Q: A phenylalanine sits on a target helix in the middle of this site, with a glycine one turn away on either side. The target is a bacterial PD(D/E)XK endonuclease domain-containing protein, and the design is a 66-residue minibinder.

Target: MSRQNTHLESEGAEFLVLGNLLTLGIPSYKTYTNMAGYDITATNPEQNKSARIQVKSRWRTGAEGFIIKNFACDFVVVLLNRGSKDGTAKVLAPEFYVLPVATVQQLHNPSSKWGKLSLSKIPGFKEQRDQWQIISEFLNQ

Starting binder: MEAREKYAEAEMPIGKKFYQEVLEIFRNYMEGKEKDPKVYKANLKAAIKEMFKDFKKAHEAYLAAQ

The two are predicted to dock like this:
């Protein structure tokens, strides 16, 4: 029961990230491979370049981290949904944090059994809010 | 260069519409206004289907204008 609801929340989050990229004119597609380590491919067809994007979503119900064990991507986009655990509070606009994978990987604690990282421990994470242009810059290199 | 700018101009309104639709579907489910996971999935599927229809239409219009 709760696993199915978590999957639906994650799927919705991936579509929201896709929508942001497309709103910015960045051609992007959902990835359908189970072993890819990323959920979305953003592309620059003129330069034959792509960015592999992993999406993490969390309800903002307290001090929360996210679980990451696979770093075979270029970016991690963390989506925070502002609402309540029981669904009774109004869901505010999602917050998106665009992180280069190296930033996330440098903070990964290899002794962590579950691979949990706190967004608040990433230096300058607030400045990464809605920084979709770092993906555009990557695609134009 | 020019083709890229025309392509971006055609895609951006479609992406915005898609994002707004998905956001509404997502909020309705997460707020408990929509409780049926089958309806949630169907609404997401419909939104992406409409997005592809819109992109197809925009691409055909672009080709016709060349």
């Amino acid at each position: 029961m709760s696993r199915q609801n978590t999957h639906l929340e994650s799927e919705g989050a991936e579509f929201l990230v896709l929508g942001n990229l497309l709103t910015l004119g960045i051609p992007s597609y959902k990835t359908y491979t189970n072993m890819a380590g990323y959920d979305i491919t953003a592309t620059n067809p003129e330069q034959n370049k792509s960015a592999r994007i992993q999406v993490k979503s969390r309800w903002r119900t307290g001090a929360e981290g996210f679980i990451i064990k696979n770093f075979a991507c270029d970016f991690v986009v963390v989506l925070l949904n502002r609402g309540s655990k029981d669904g009774t509070a109004k869901v505010l606009a999602p917050e998106f944090y665009v992180l280069p994978v190296a930033t996330v990987q440098q903070l990964h604690n290899p002794s962590s059994k579950w691979g949990k990282l706190s967004l608040s421990k990433i230096p300058g994470f607030k400045e990464q809010r809605d920084q979709w242009q770092i993906i555009s810059e990557f695609l134009n290199q | 260069m020019e083709a890229r700018e025309k392509y971006a101009e055609a895609e951006m309104p479609i992406g915005k519409k898609f994002y707004q639709e998905v956001l509404e579907i997502f909020r309705n489910y997460m707020e408990g206004k929509e409780k049926d996971p089958k309806v949630y999935k169907a609404n997401l599927k419909a939104a992406i289907k409409e997005m592809f229809k819109d992109f197809k239409k925009a691409h055909e219009a672009y080709l016709a204008a060349q």

How do they meet?

A: All the structures and binding outcomes here come from computation, not measurement. That phenylalanine is the target's F15, between G12 and G19. The binder's first helix runs along this stretch, and its second reaches the target's L8, F15 and L22. Each round is compared with the baseline, the best design so far.

Q: The first round is F26V, in the binder's first helix, where F26 rests against the target's E9, G12, L16 and N81. Would it strengthen the predicted grip?

A: Yes, modelled binding strengthens, and F26V enters the baseline. Valine keeps the target's G12 and meets W59, while binder L44 gains target E11. A smaller side chain may let the helices settle closer.

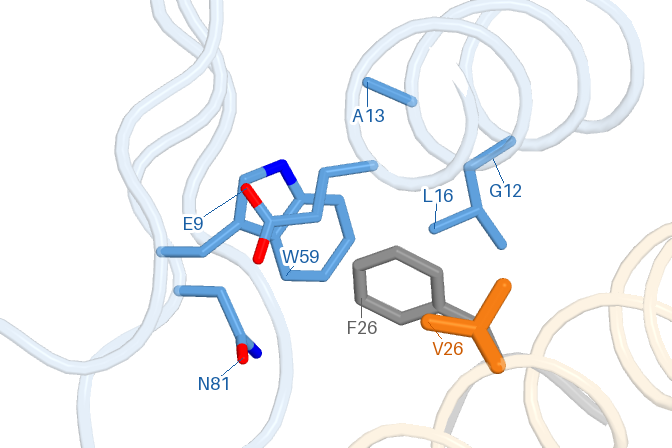
F26V, with the old side chain gray, the new one orange, and target residues including G12, L16 and W59 blue. The close-ups each come from a single predicted structure, whose polar contacts are dashed; the discussion ignores those that don't recur across predictions.

Q: Binder F18, in the same helix, covers the target's F15, L18 and G19. After F18Y, is the binder predicted to attach better?

A: No, it is expected to attach far less well, so F18 stays. No reliable bound arrangement emerges. The added hydroxyl probably ends up in a snug, nonpolar spot without a partner.

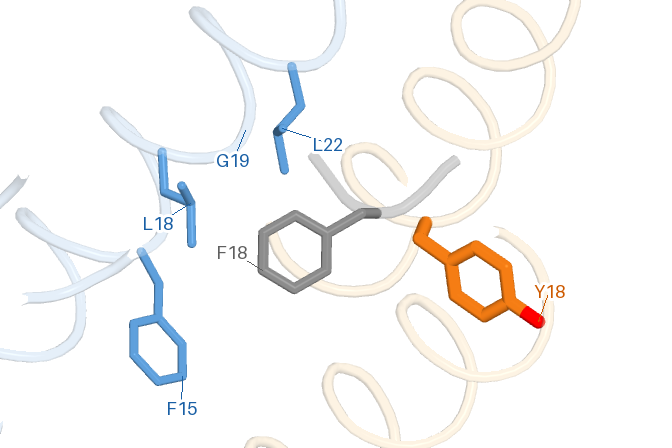
F18Y laid onto the earlier pose, beside target F15, L18, G19 and L22.

Q: R4, near the binder's N-terminus, forms a salt bridge with target E46. Should I worry that R4K might wreck binding?

A: No, it seems to leave predicted binding alone. Lysine still touches E46 without the salt bridge, suggesting that this pairing adds little. The baseline keeps R4.

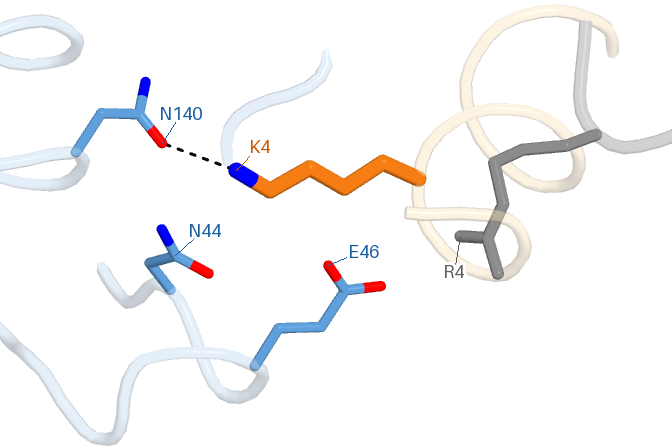
R4K near target N44, E46 and N140, with the old binder laid onto the new pose.

Q: Binder M1 has no lasting target contact, and F55, in the second helix, leans on target L22. Should I expect M1S with F55M to leave binding intact, or change it?

A: Expect a change for the better, and both are carried forward. S1 finds no consistent partner here, and M55 still meets L22. The contacts don't explain the gain, and neither substitution can be credited alone.

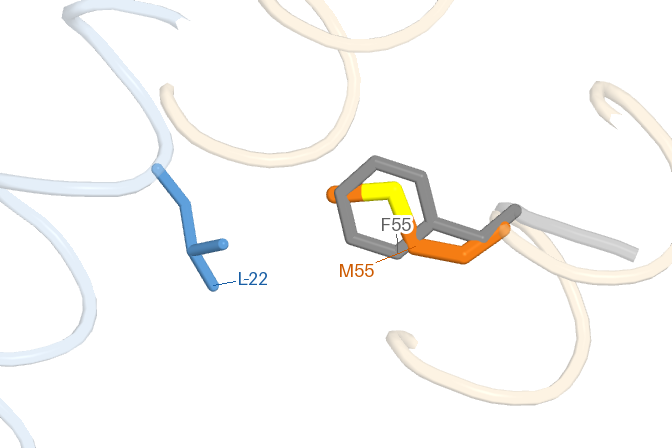
F55M beside target L22.

Q: Binder F52, also in the second helix, makes no regular contact with the target. Would F52E tighten the modelled grip?

A: Yes, predicted binding is stronger, and E52 joins the baseline. It only grazes target Y32, while binder S1 gains a hydrogen bond to target E46. The benefit may come from replacing a greasy ring that has no target partner with a group comfortable in water.

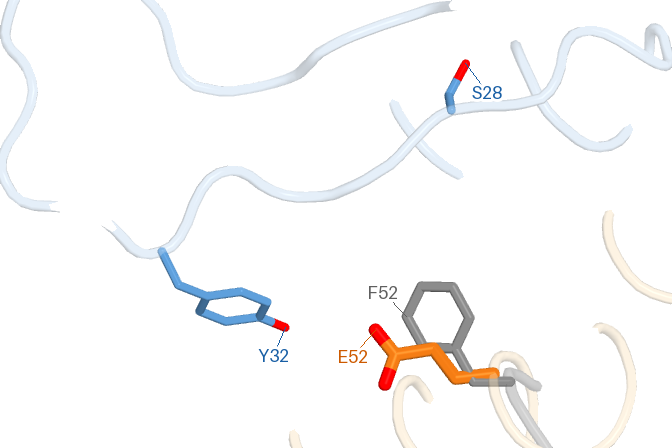
F52E with target S28 and Y32.

Q: V22, in the binder's first helix, nestles against target F15 and L16. Does the model attach better after V22F?

A: No, predicted attachment is far poorer, and V22 remains. The variant cannot be placed with confidence. Most likely a ring is too large for the space valine fills.

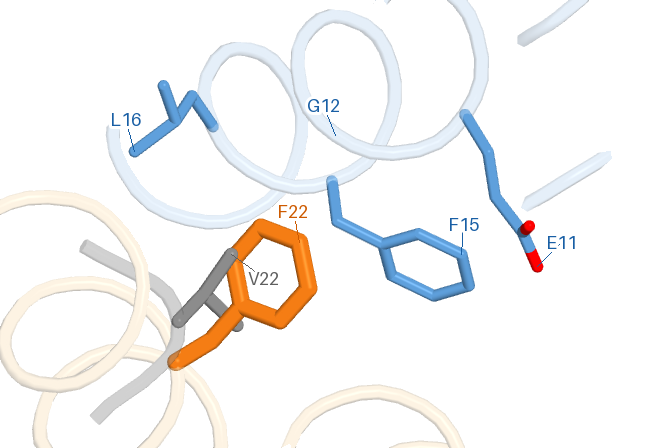
V22F among target E11, G12, F15 and L16.

Q: Y40, in the binder's second helix, lies against target L8 and hydrogen-bonds to its backbone. Is Y40F cause for worry?

A: Yes, binding is predicted to worsen sharply, so Y40 is kept. Phenylalanine still touches L8 but cannot make that bond. Binder L44 also loses target E11, although binder Y29 gains a hydrogen bond to target N5. The hydroxyl may help position this particular baseline.

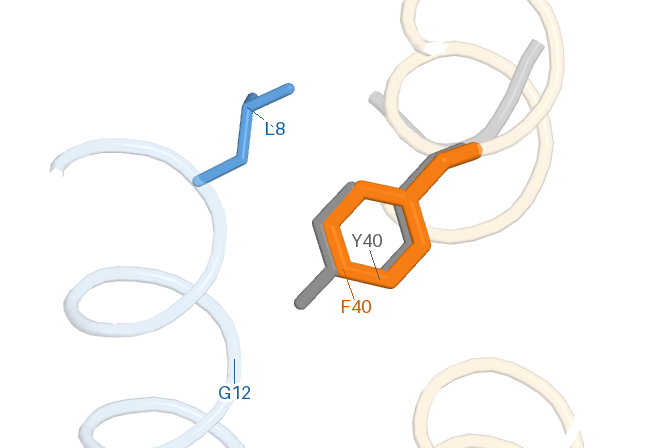
Y40F next to target L8 and G12.

Q: The binder's Y29, late in the first helix, also rests on target L8. Should Y29Q leave binding intact, or change it?

A: It changes the prediction for the worse, and is dropped. Glutamine scarcely reaches L8, and its polar amide is probably a poor companion for a leucine.

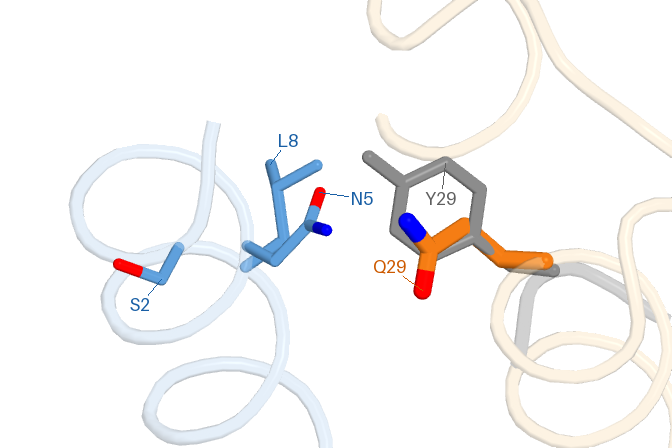
Y29Q with target S2, N5 and L8.

Q: Binder L44, in the second helix, contacts target E11 and F15. Would L44Y strengthen the computed hold?

A: No, the computed hold weakens greatly, and leucine stays. There is no trustworthy bound structure to inspect, but tyrosine plausibly crowds the target's F15.

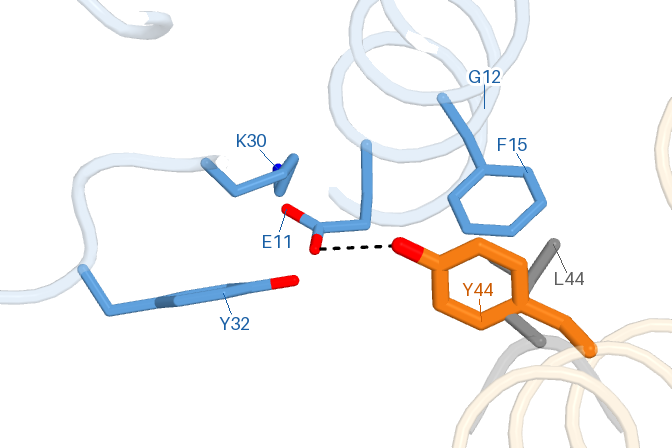
L44Y near target E11, F15, K30 and Y32.

Q: Further along that helix, binder M51 sits against target L22. Is attachment expected to improve after M51R?

A: No, it is expected to be much worse, so M51 is retained. Arginine still reaches L22, but binder R27, I48 and M55 lose target V91, F15 and L22 respectively. A charge in this nonpolar patch may unsettle the surrounding fit.

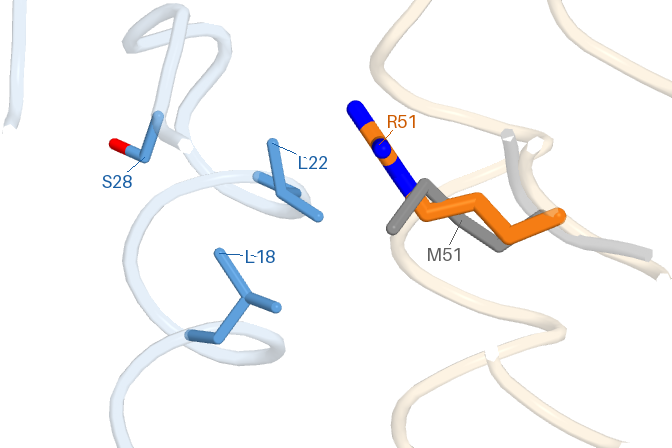
M51R with target L18, L22 and S28.

Q: Binder M55 shares that target leucine, L22. Should I fear for binding with M55L?

A: No, the prediction hardly moves, and M55 stays. Leucine only brushes L22. Binder A8 and E11 pick up target G25 and P27, while binder M12 loses target L24, so the shifts may cancel.

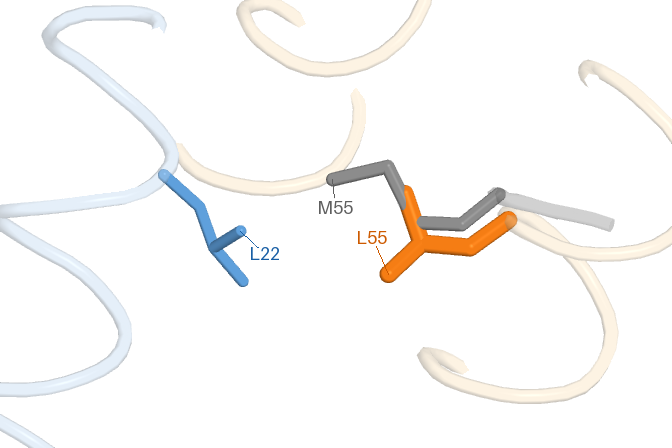
M55L alongside target L22.

Q: I48, in the binder's second helix, touches target F15. Would you expect I48Q to preserve binding or alter it?

A: Predicted binding is preserved, and the baseline is unchanged. Glutamine keeps F15 and adds a hydrogen bond to target Y32, which perhaps just repays the cost of taking an amide out of water.

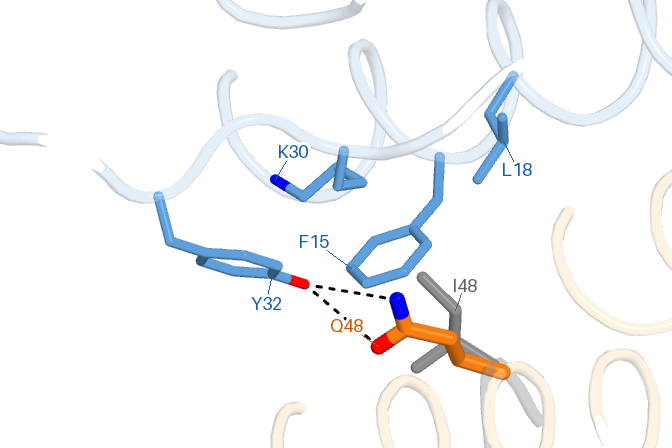
I48Q among target F15, L18, K30 and Y32.

Q: Binder E31, late in the first helix, lies against target K90 and V91 and hydrogen-bonds to the V91 backbone. Would E31V firm up the predicted grip?

A: No, modelled binding stays roughly where it is, so E31 remains. Valine makes only glancing contact with V91. Binder M30 trades target E9 for N81, and binder S1 loses its bond to target E46. These peripheral hydrogen bonds appear dispensable.

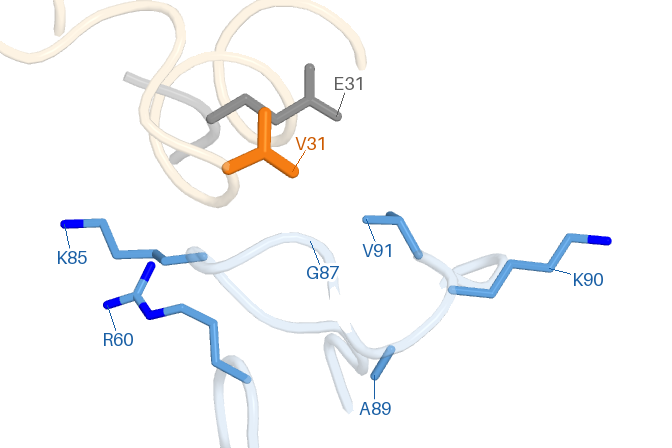
E31V near target A89, K90 and V91.

Q: L23, in the binder's first helix, spans target L16 and P94. After L23K, does the modelled binder attach better?

A: No, it is predicted to attach less well, and L23 stays. Lysine keeps L16 but loses P94. Other contacts rearrange: binder K41 gains a salt bridge to target E11, for example, while binder K16 loses its backbone hydrogen bond to target T23. The charge probably suits this nonpolar spot poorly.

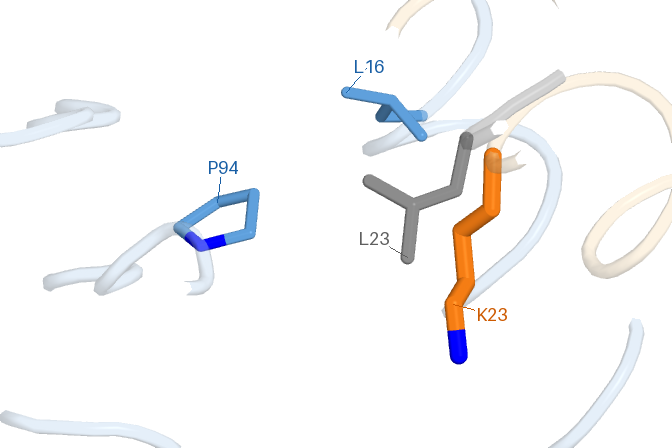
L23K with target L16 and P94.

Q: Back at binder F18, which covers target F15, L18 and G19, should F18Q worry me?

A: Yes, predicted binding falls steeply, and F18 is kept. Glutamine hydrogen-bonds to the F15 backbone but gives up the ring's packing, and binder M12 loses target L24. Together with F18Y, this suggests a need for a wholly nonpolar side chain.

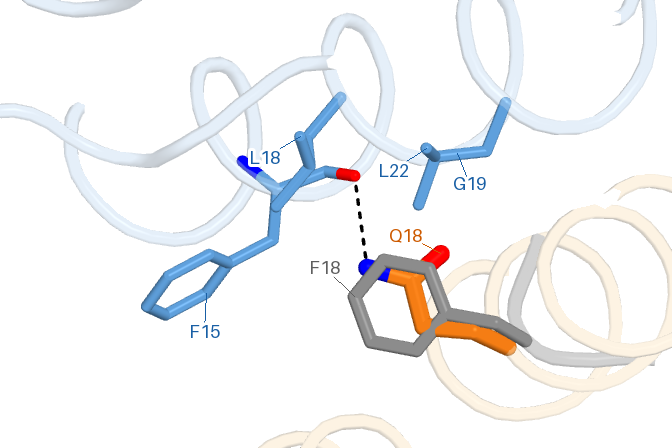
F18Q facing target F15, L18, G19 and L22.

Q: The binder's E11, in the first helix, just skims target L22, G25 and P27. Should I expect E11V to leave binding as it is, or change it?

A: The predicted change is for the better, and V11 enters the baseline. Valine settles against all three, likely because a compact nonpolar group suits them better than a carboxylate. Binder Y7 gains target P27 and P45 and a hydrogen bond to target Y29, although binder R27 and E31 lose contacts around target K90 and V91.

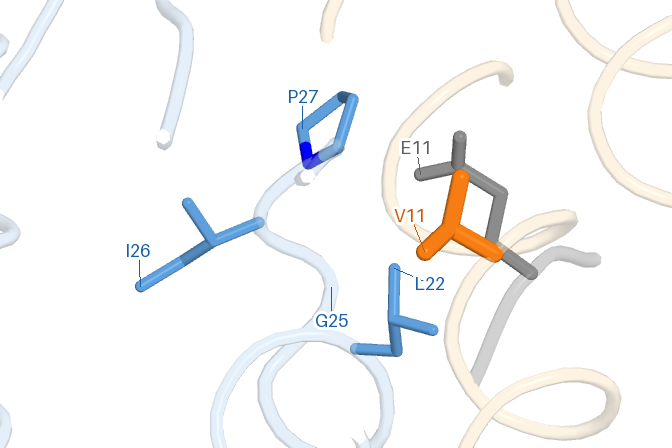
E11V beside target L22, G25, I26 and P27.

Q: Binder L23 touches target L16 and P94, and binder E52 now rests on target Y32 and hydrogen-bonds to it. Would L23F with E52T strengthen the expected grip?

A: No, computed binding is about level, and neither is adopted. F23 keeps both partners and adds target V91, and binder R27 and E31 regain their contacts there, but T52 lets go of Y32. A gain may offset a loss, or both substitutions may be neutral.

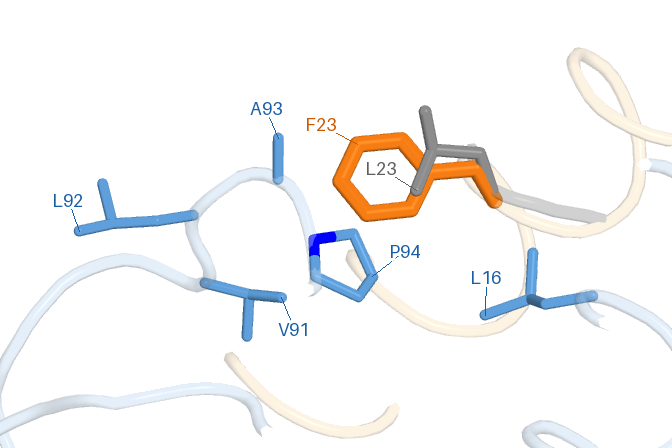
L23F with target L16, V91 and P94.

Q: Binder A8, in the first helix, meets target G25, and binder Y40 still touches target L8 and bonds to its backbone. With A8E and Y40F together, is predicted attachment better?

A: No, it is predicted to be about as before, and the baseline stands. E8 keeps G25, and F40 keeps L8 without the bond. Among other shifts, binder R4 gains a salt bridge to target E46. Y40F alone is very costly in the earlier round, so either A8E compensates or the baseline with V11 depends less on the hydroxyl.

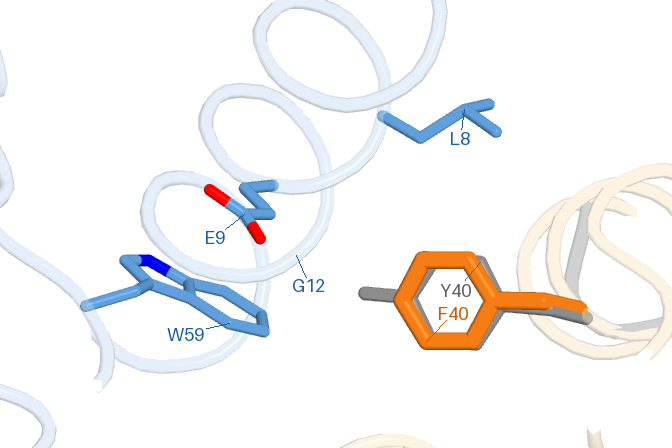
Y40F near target L8, E9, G12 and W59.

Q: Binder Y29 now only lightly contacts target N5 and L8. Should I be concerned about Y29V?

A: No, it seems to leave modelled binding alone, and is not carried forward. Valine sits against L8, which suggests, given Y29Q, that nonpolar contact matters more here than a ring. Binder F18 and V26 lose their target glycine contacts and Y40 its hydrogen bond, without evident cost.

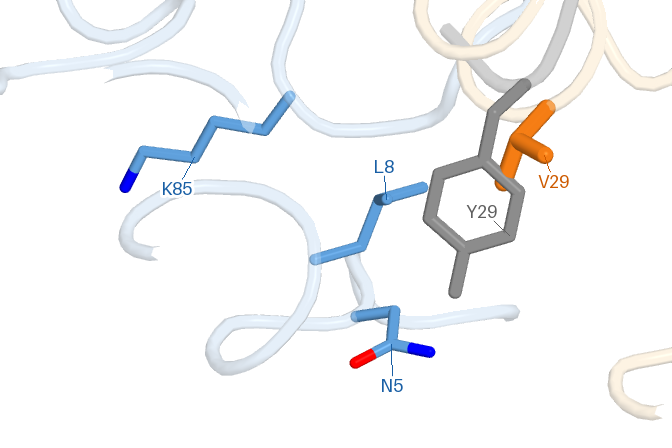
Y29V with target N5, L8 and K85.

Q: Which design is best overall?

A: The one carrying M1S, E11V, F26V, F52E and F55M. It is predicted to bind far better than the start, with a confidently modelled interface.

Its sequence: SEAREKYAEAVMPIGKKFYQEVLEIVRNYMEGKEKDPKVYKANLKAAIKEMEKDMKKAHEAYLAAQ

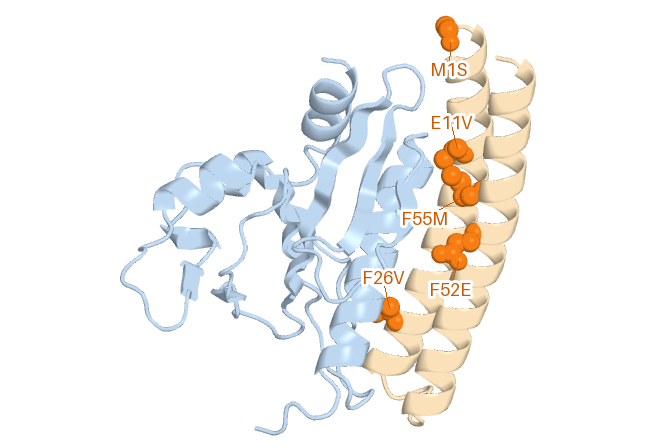
The final complex, with the target pale blue, the binder pale orange and side chains that differ from the start as orange spheres.

Q: What does this target want from a binder?

A: The predictions favor a closely fitted nonpolar face along the target helix from G12 to L22. On the binder, that means phenylalanine at 18, compact valines at 22 and 26, leucine at 44, and uncharged, greasy side chains at 23 and 51. Valine at 11 extends that face toward target P27.

At the edges, they favor glutamate over phenylalanine at binder position 52 and some nonpolar surface at 29, with tyrosine the safer choice at 40. Positions 4, 31, 48 and 55 tolerate the substitutions tried. They disfavor large rings at 22 and 44, polar groups at 18, and positive charges at 23 and 51.